The target is an Ig-like domain-containing protein from Pseudomonadota.

Target sequence, possibly a single domain of the protein: SPPATTPYTDSTAPLMPAAPVIVVNGDETLSISGGVGAAEPGSVISVTFPDGSVGTTAVGSDGSYGPVTSSTPQTTGIVSTVATDVQGNVSP

Starting minibinder sequence: MRRELELVFRGGELVEERAVNLSEEEVEELIALARRRLEEVRARGELSPPRSPDGPQQARYVRLPRARMIIYPEAEDVYRFVIERLD

This is the structural model for those sequences.
């Protein structure tokens, strides 16, 4: 049986996307990640940091991603993530 | 040893509070700071909750002299604050 994908698709509670995990490093750079099931496997996550810089990472087969770490220290501002549906060279 | 406060505000009202390694006085101070940032976020409309599981997600990072604060828009007028006290 396919046990890994069934439980969360049958939930009657509203499915809210998991908030990205944001870690502030000792040098004040930011690291962004998502836990298991945080994003669609095979997607690419683009992270926009408060200074406007962008980092990207692929979503793993378990739905986790990151960490994506800013190249410079950050100050107050918005962190955004967006997943894009990336069609790779591999098809079913 | 992390010194952390997690808060949830719904409709401007504090509905969840979890403190780790903080004194009651420190918790009160951080809640006051969080309420000031909440007023700014609500007034400016800068943070939007995700509209779908795969849609854009936002958070606001706030660097304070002795704390780091991350604000997550969980739903319409529902915000989660994750605050780490430095020092």
């Amino acid at each position: 049986s396919p046990p890994a994908t069934t439980p969360y698709t049958d939930s009657t509670a509203p499915l809210m996307p998991a908030a990205p995990v944001i870690v502030v490093n000792g040098d004040e750079t930011l690291s962004i990640s998502g836990g298991v099931g945080a994003a669609e496997p095979g997607s690419v996550i683009s992270v926009t940091f408060p200074d406007g810089s962008v980092g990207t990472t692929a979503v793993g087969s378990d739905g986790s991603y990151g960490p994506v770490t800013s190249s410079t220290p950050q100050t107050t501002g918005i962190v955004s993530t967006v997943a894009t549906d990336v069609q790779g060279n591999v098809s079913p | 040893m992390r010194r952390e406060l997690e808060l949830v505000f719904r409709g401007g009202e504090l509905v969840e509070e979890r403190a780790v390694n903080l004194s009651e006085e420190e918790v009160e101070e951080l809640i006051a700071l969080a309420r000031r940032r909440l007023e700014e976020v609500r007034a400016r409309g800068e943070l939007s909750p995700p509209r779908s599981p795969d849609g854009p997600q936002q958070a606001r990072y706030v660097r304070l002299p002795r704390a780091r604060m991350i604000i997550y828009p969980e739903a319409e007028d529902v915000y989660r604050f994750v605050i780490e006290r430095l020092d």

The structures and outcomes described here are all computed predictions, plausible but not verified by experiment.

## Variant 1: position 62

Does the V62Y variant lose affinity for the target? No, predicted affinity is preserved.

On the binder's third strand, Val62 only grazes target Thr76. The larger tyrosine rests against that residue, while binder Pro50 loses its contact with target Pro17. The exchange brings no clear benefit, and the starting design is kept.

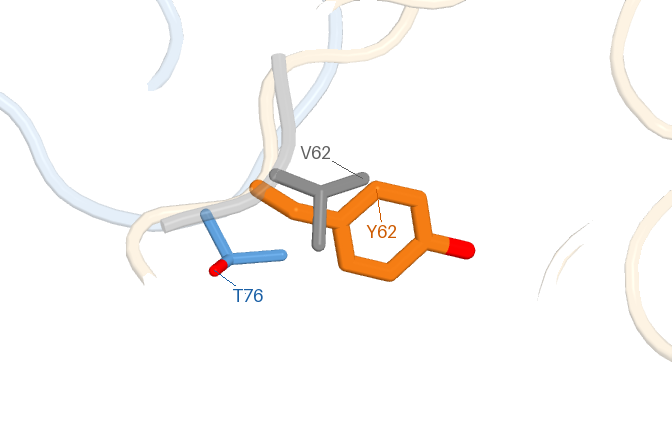
V62Y beside target Thr76, with the old side chain in gray, the new one in orange and the target in blue. The close-ups each come from a single predicted structure, whose polar contacts are dashed; some don't hold up in repeat predictions, and the text doesn't count them.

## Variant 2: positions 61 and 63

What's the effect of Y61Q+R63Y on binding to the target? Negative, and strongly so in the prediction.

Both positions lie on the binder's third strand. Tyr61 sits against target Val24, Leu30 and Thr75 and shares a backbone hydrogen bond with target Gly77. Binder Arg63 forms a salt bridge with target Glu28, and its backbone bonds to target Thr76. Without the ring and the charge, the binder cannot be placed reliably, so its new contacts are unknown. Either mutation could be responsible, and neither is kept.

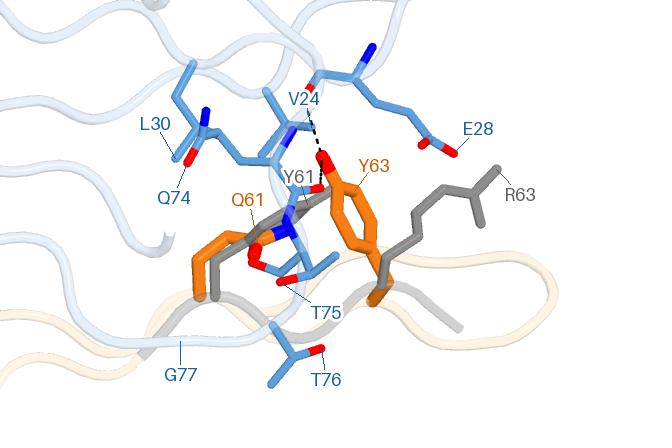
Y61Q+R63Y with target Val24, Glu28, Leu30 and Gln74 through Gly77.

## Variant 3: positions 53 and 68

Does the P53W+R68S variant show enhanced affinity over the best design so far? No, computed affinity is comparable.

In a binder loop, Trp53 skims target Leu15 and Pro17 as proline does, and also brushes Glu40. On the binder's fourth strand, Arg68 touches target Val24 and hydrogen-bonds to its backbone, whereas serine hardly reaches it. The arginine therefore seems dispensable, at least in this pairing. The starting design stays.

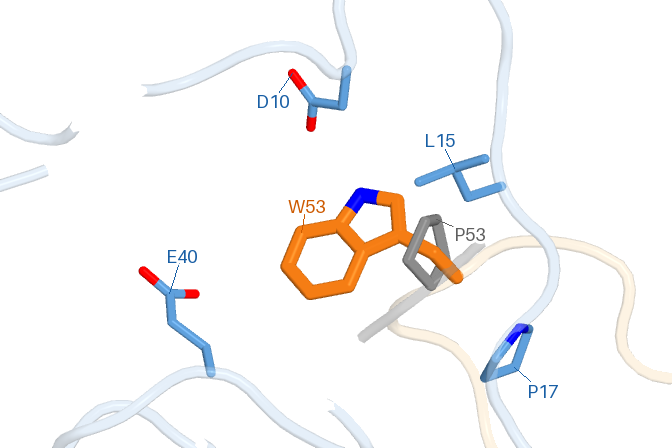
P53W near target Asp10, Leu15, Pro17 and Glu40.

## Variant 4: position 60

Does the R60I variant lose affinity for the target? No, modelled affinity is preserved.

Arg60, on the binder's third strand, leans on target Ile78, while isoleucine makes only glancing contact with Gly77 and Ile78. Binder Gln58 picks up contact with Ile78, but binder Pro50 leaves target Pro17 and binder Tyr72 loses its hydrogen bond to target Pro20. These shifts may cancel out, and the mutation is not adopted.

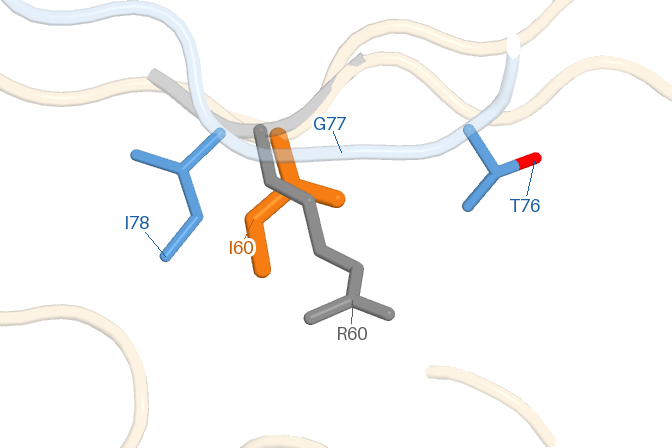
R60I beside target Thr76, Gly77 and Ile78.

## Variant 5: positions 61 and 68

What's the predicted effect of Y61Q+R68S on binding? Negative, by a wide margin.

Binder Gln61 keeps the backbone bond to target Gly77 and still meets Leu30, but loses the tyrosine's contacts with Val24 and Thr75. Binder Ser68 touches target Val24 without the arginine's hydrogen bond. Since R68S is tolerated alongside P53W, Y61Q is the likelier cause: a flexible, polar amide probably covers this largely hydrophobic patch less well than a ring. The pair is discarded.

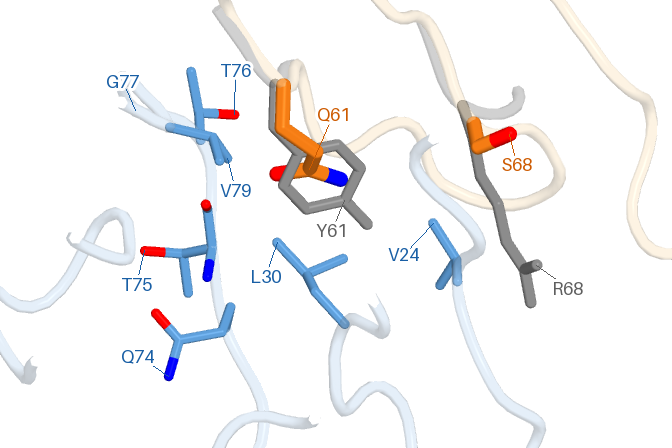
Y61Q+R68S with target residues including Val24, Leu30, Thr75 and Gly77.

## Variant 6: position 59

Does the A59R variant show enhanced affinity over the best design so far? No, predicted affinity is greatly diminished.

Ala59, on the binder's third strand, pairs its backbone with target Val79. Arginine preserves that bond and reaches target Ile22, but binder Pro50 and Gln57 lose target Pro17, and binder Tyr72 loses target Ala19. A long, charged side chain probably fits badly among these nonpolar residues and unsettles its neighbours. Alanine stays.

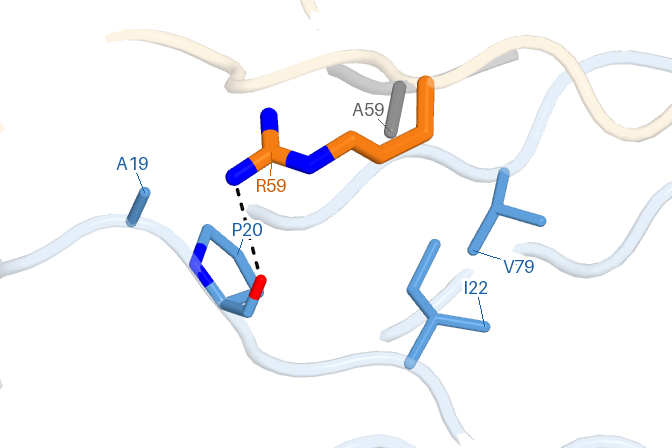
A59R among target Ala19, Pro20, Ile22 and Val79.

## Variant 7: position 61

Does the Y61S variant lose affinity for the target? Yes, a large loss is predicted.

Serine is much too small to span target Val24, Leu30 and Thr75 as binder Tyr61 does, and no trustworthy bound arrangement emerges. This single mutation isolates the tyrosine's importance. Serine could in principle make the same backbone bond to target Gly77, so the missing ring is the likely explanation. Tyrosine is retained.

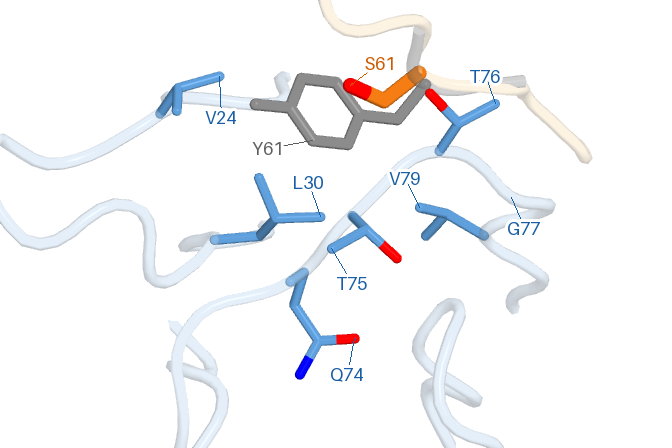
Y61S laid onto the earlier design's pose, near target Val24, Leu30, Thr75 and Gly77.

## Variant 8: position 84

What's the computed effect of E84L on binding? Positive.

Position 84 is on the binder's fifth strand, where neither glutamate nor leucine touches the target consistently. Elsewhere, binder Pro53 gains contact with target Pro14 and binder Gln58 with target Ile78, while binder Arg63 sits less snugly against target Glu28 but keeps its salt bridge. Leucine may suit the sheet better than glutamate, though no direct contact explains the gain. E84L is carried forward into the best design so far.

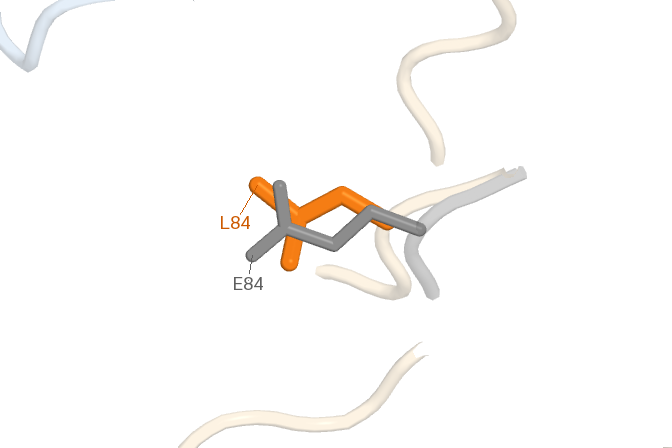
E84L, with no target residue close enough to be drawn.

## Variant 9: positions 57 and 58

Does the Q57V+Q58T variant show enhanced affinity over the best design so far? No, modelled affinity is diminished.

On the binder's third strand, Gln57 touches target Pro17 and Pro20, hydrogen-bonds to the backbone of Ala18 and pairs its own backbone with Thr81. Valine, short and nonpolar, keeps only the Pro20 and Thr81 interactions. Binder Gln58 rests on target Ile78, whereas threonine merely skims Ile78 through Ser80. Binder Pro53 and Val62 also lose target Leu15 and Thr76, respectively. Shorter reach at either position could explain the decline, and both glutamines stay.

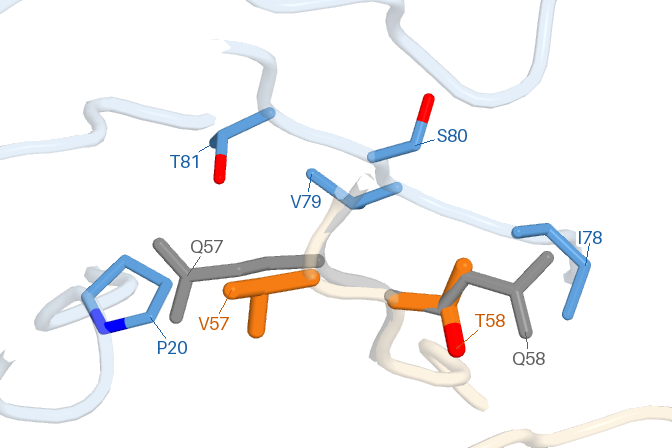
Q57V+Q58T near target Pro20 and Ile78 through Thr81, with the old binder laid onto the new pose.

## Variant 10: positions 62 and 63

Does the V62L+R63F variant lose affinity for the target? No, affinity is expected to hold.

Binder Leu62 meets target Thr76 more loosely than valine now does. Binder Phe63 gives up the salt bridge but lies against target Glu28 and Thr75, keeping the backbone bond to Thr76. Binder Pro53 loses target Pro14 and Leu15. The ring's broad surface may compensate for the lost charge pair, but the variant is not adopted.

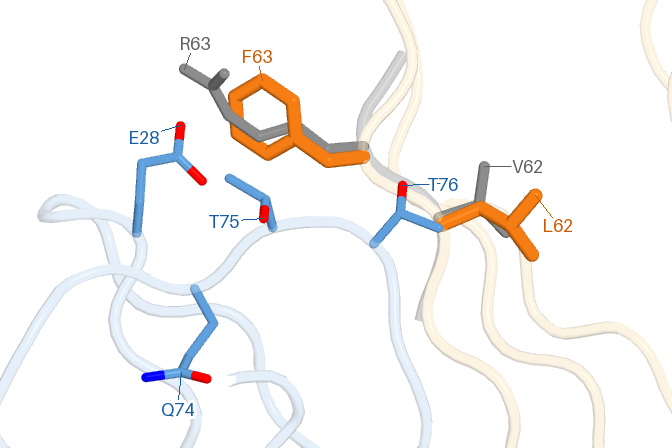
V62L+R63F beside target Glu28, Gln74, Thr75 and Thr76.

## Variant 11: positions 37 and 60

What's the predicted effect of R37Q+R60L on binding? Positive.

Position 37, in the binder's first helix, makes no lasting target contact with either side chain. Binder Leu60 lies against both target Gly77 and Ile78, where arginine engages only Ile78. Leucine plausibly suits this nonpolar surface, and shape would have to matter too, since isoleucine brings no gain. No variant separates the two mutations, however, so neither gets sole credit. Both join E84L in the best design so far.

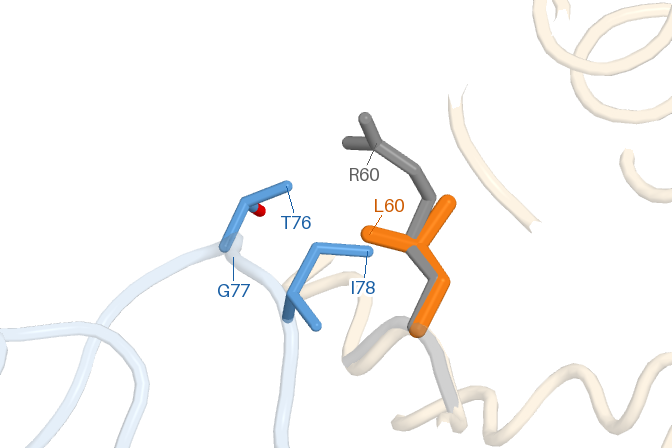
R60L beside target Thr76, Gly77 and Ile78.

## Variant 12: positions 33 and 57

Does the L33M+Q57H variant show enhanced affinity over the best design so far? No, predicted affinity is comparable.

Position 33, in the binder's first helix, has no regular target contact before or after. Binder His57 retains target Pro20 and the Thr81 backbone pairing but loses the bond to Ala18. Binder Asp54 gains contact and a backbone bond with target Ala83, while binder Pro53 leaves target Leu15 and Met16. Gains may balance losses here, and neither mutation is kept.

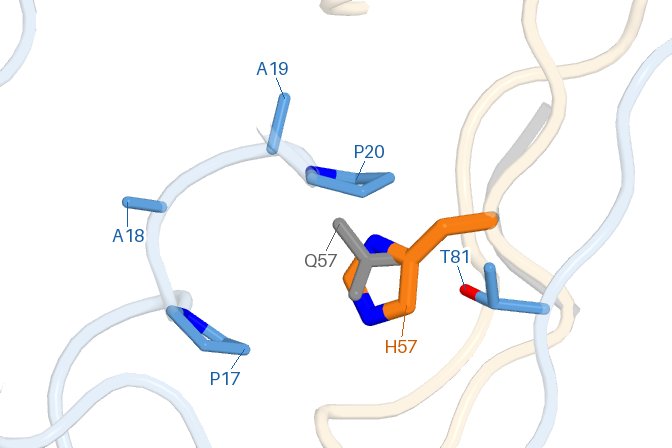
Q57H near target Pro17 through Pro20 and Thr81.

## Variant 13: positions 59 and 68

Does the A59L+R68N variant lose affinity for the target? No, computed affinity is preserved.

Binder Leu59 keeps alanine's backbone bond and adds contact with target Ile22 and Val79. Binder Asn68 still touches target Val24 but lacks the salt bridge that Arg68 now makes with target Glu28. The effects may offset each other, or both may be small. Leucine's fit suggests that arginine's trouble at position 59 is charge or length, since some extra bulk is accepted. The design is unchanged.

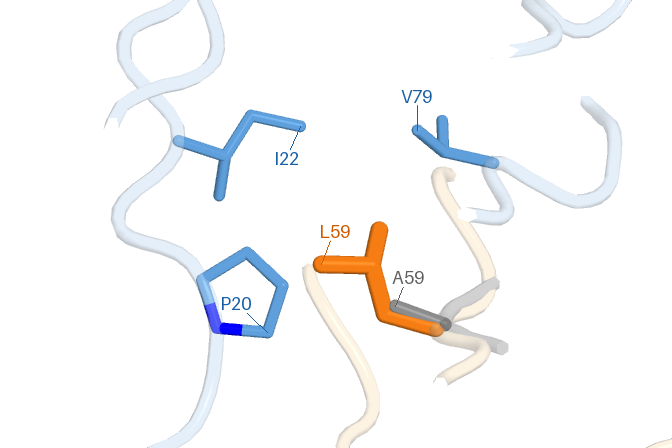
A59L among target Pro20, Ile22 and Val79.

## Variant 14: positions 53 and 57

What's the modelled effect of P53V+Q57R on binding? Neutral.

Binder Val53 keeps proline's contact with target Leu15 but loses Met16. Binder Arg57 gives up the bond to target Ala18, yet stretches along Pro17 and Pro20 and maintains the Thr81 pairing. As with histidine, a sizeable polar side chain seems able to stand in for glutamine. The pair is not carried forward.

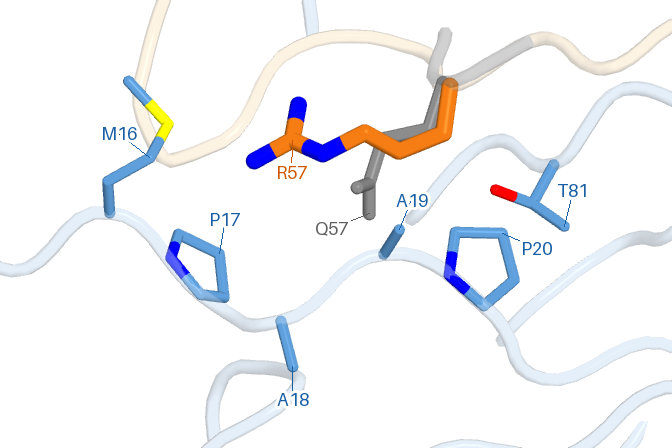
Q57R near target Met16 through Pro20 and Thr81.

## Variant 15: position 72

Does the Y72L variant show enhanced affinity over the best design so far? No, expected affinity is comparable.

Tyr72, on the binder's fourth strand, covers target Ala19 and Ile22 and hydrogen-bonds to the backbone of Pro20. Leucine only brushes Pro20 and Ile22, while binder Pro50 regains target Pro17. The contacts do not readily explain why so much can be given up so cheaply. Tyrosine stays.

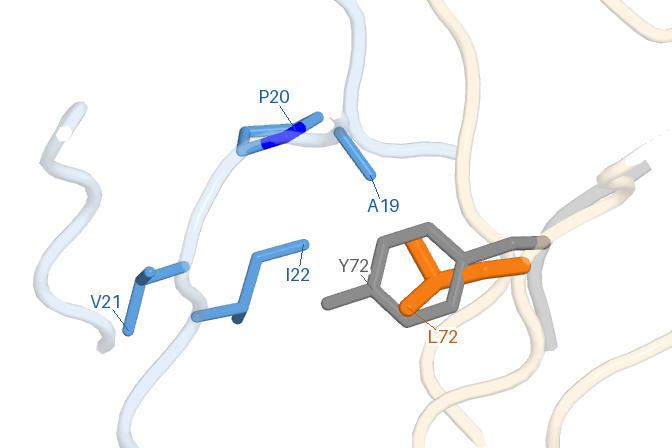
Y72L beside target Ala19, Pro20, Val21 and Ile22.

## Variant 16: position 57

Does the Q57G variant lose affinity for the target? Yes, affinity is predicted to fall.

Binder Gly57 keeps the backbone pairing with target Thr81 but has no side chain to reach Ala18 or Pro20. Binder Pro53 also loses target Leu15 and Met16, and binder Gln58 loses target Ile78. Histidine and arginine manage without the Ala18 bond, so lost surface contact and a more flexible strand are likelier causes. The mutation is dropped.

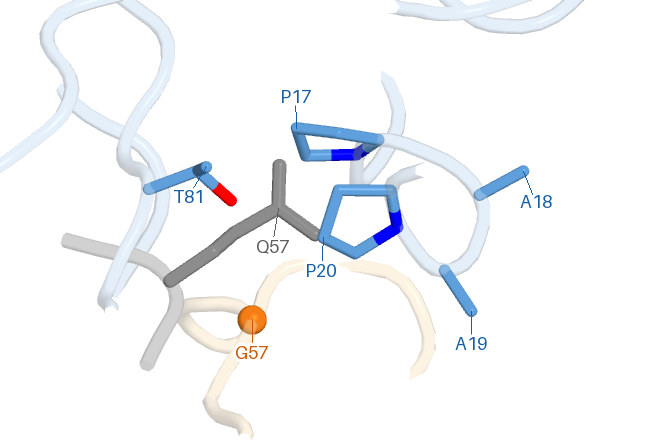
Q57G near target Pro17 through Pro20 and Thr81.

## Variant 17: position 50

What's the computed effect of P50I on binding? Neutral.

In the binder's loop, Pro50 now scarcely reaches target Met16, whereas isoleucine settles against Met16 and Pro17. The added nonpolar contact brings no clear gain, perhaps because it costs the loop some of proline's rigidity. Proline is kept.

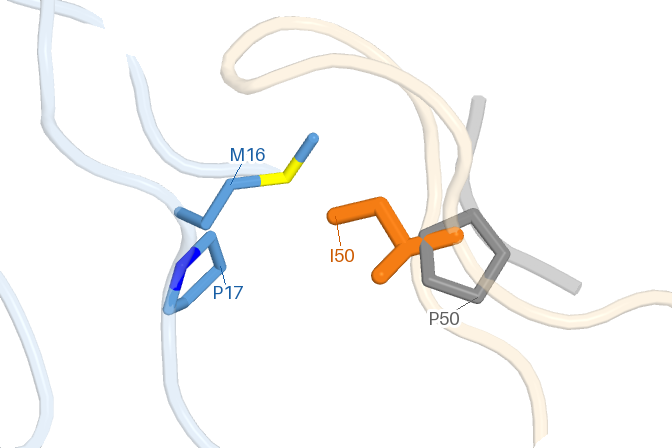
P50I beside target Met16 and Pro17.

## Variant 18: position 51

Does the R51D variant show enhanced affinity over the best design so far? No, modelled affinity is comparable.

At this binder loop position, arginine and aspartate both just graze target Met16. Neither has a charged partner on the target, which probably explains why reversing the charge matters little. The mutation is set aside.

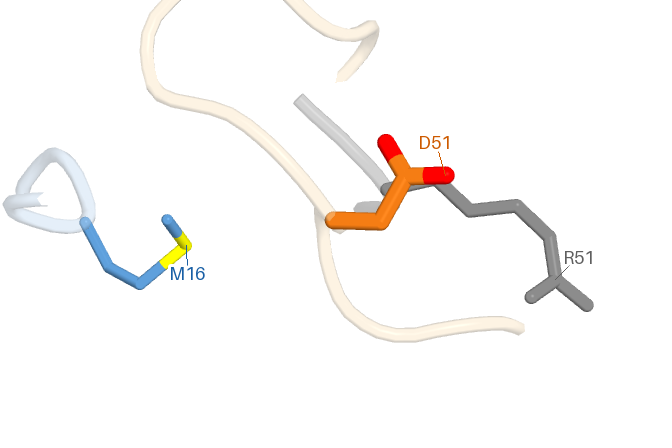
R51D near target Met16.

## Variant 19: position 2

Does the R2P variant lose affinity for the target? No, predicted affinity is preserved.

Position 2 lies in a loop at the binder's amino terminus, and neither residue engages the target consistently. Proline's restricted backbone is probably easy to accommodate so near the chain's end. Arginine stays.

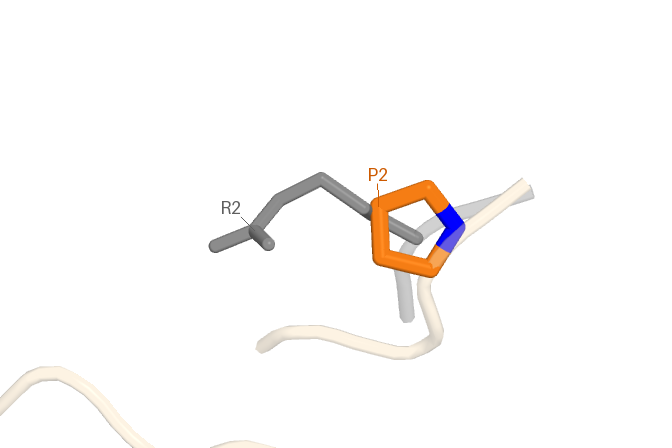
R2P, with no target residue close enough to be drawn.

## What this target wants from a binder

The best design overall carries R37Q+R60L+E84L. It is predicted to be far better than the starting design, and its interface is modelled with confidence.

Final sequence: MRRELELVFRGGELVEERAVNLSEEEVEELIALARRQLEEVRARGELSPPRSPDGPQQALYVRLPRARMIIYPEAEDVYRFVILRLD

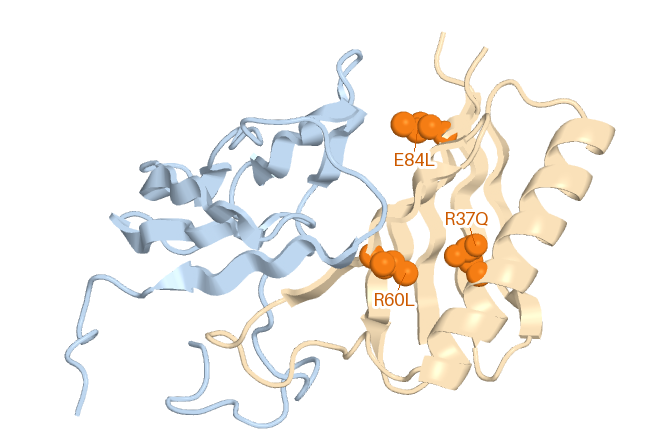
The final complex, with the target in pale blue, the binder in pale orange and the side chains changed by R37Q+R60L+E84L as orange spheres.

The predictions favor a binder whose third strand runs along the target's, with backbone hydrogen bonds from binder positions 57, 59 and 61 to target Thr81, Val79 and Gly77. The clearest side-chain requirement is binder Tyr61, whose ring covers target Val24, Leu30, Gln74 and Thr75. Every variant with glutamine or serine there fares far worse.

On the same binder strand, the predictions favor a substantial polar side chain at 57, such as glutamine, histidine or arginine, and a nonpolar one at 59, either alanine or leucine. Leucine at 60, over target Gly77 and Ile78, is favored together with binder Gln37, and binder Leu84 helps without steady contact of its own. Binder positions 62, 63, 68 and 72 line the interface but can accept substitutions, as can loop positions 50, 51 and 53, and neither salt bridge to target Glu28 appears essential by itself.

Besides losing the ring at 61, the binder changes that the predictions argue against are arginine at 59, glycine at 57, and the short, branched pair of valine and threonine at 57 and 58.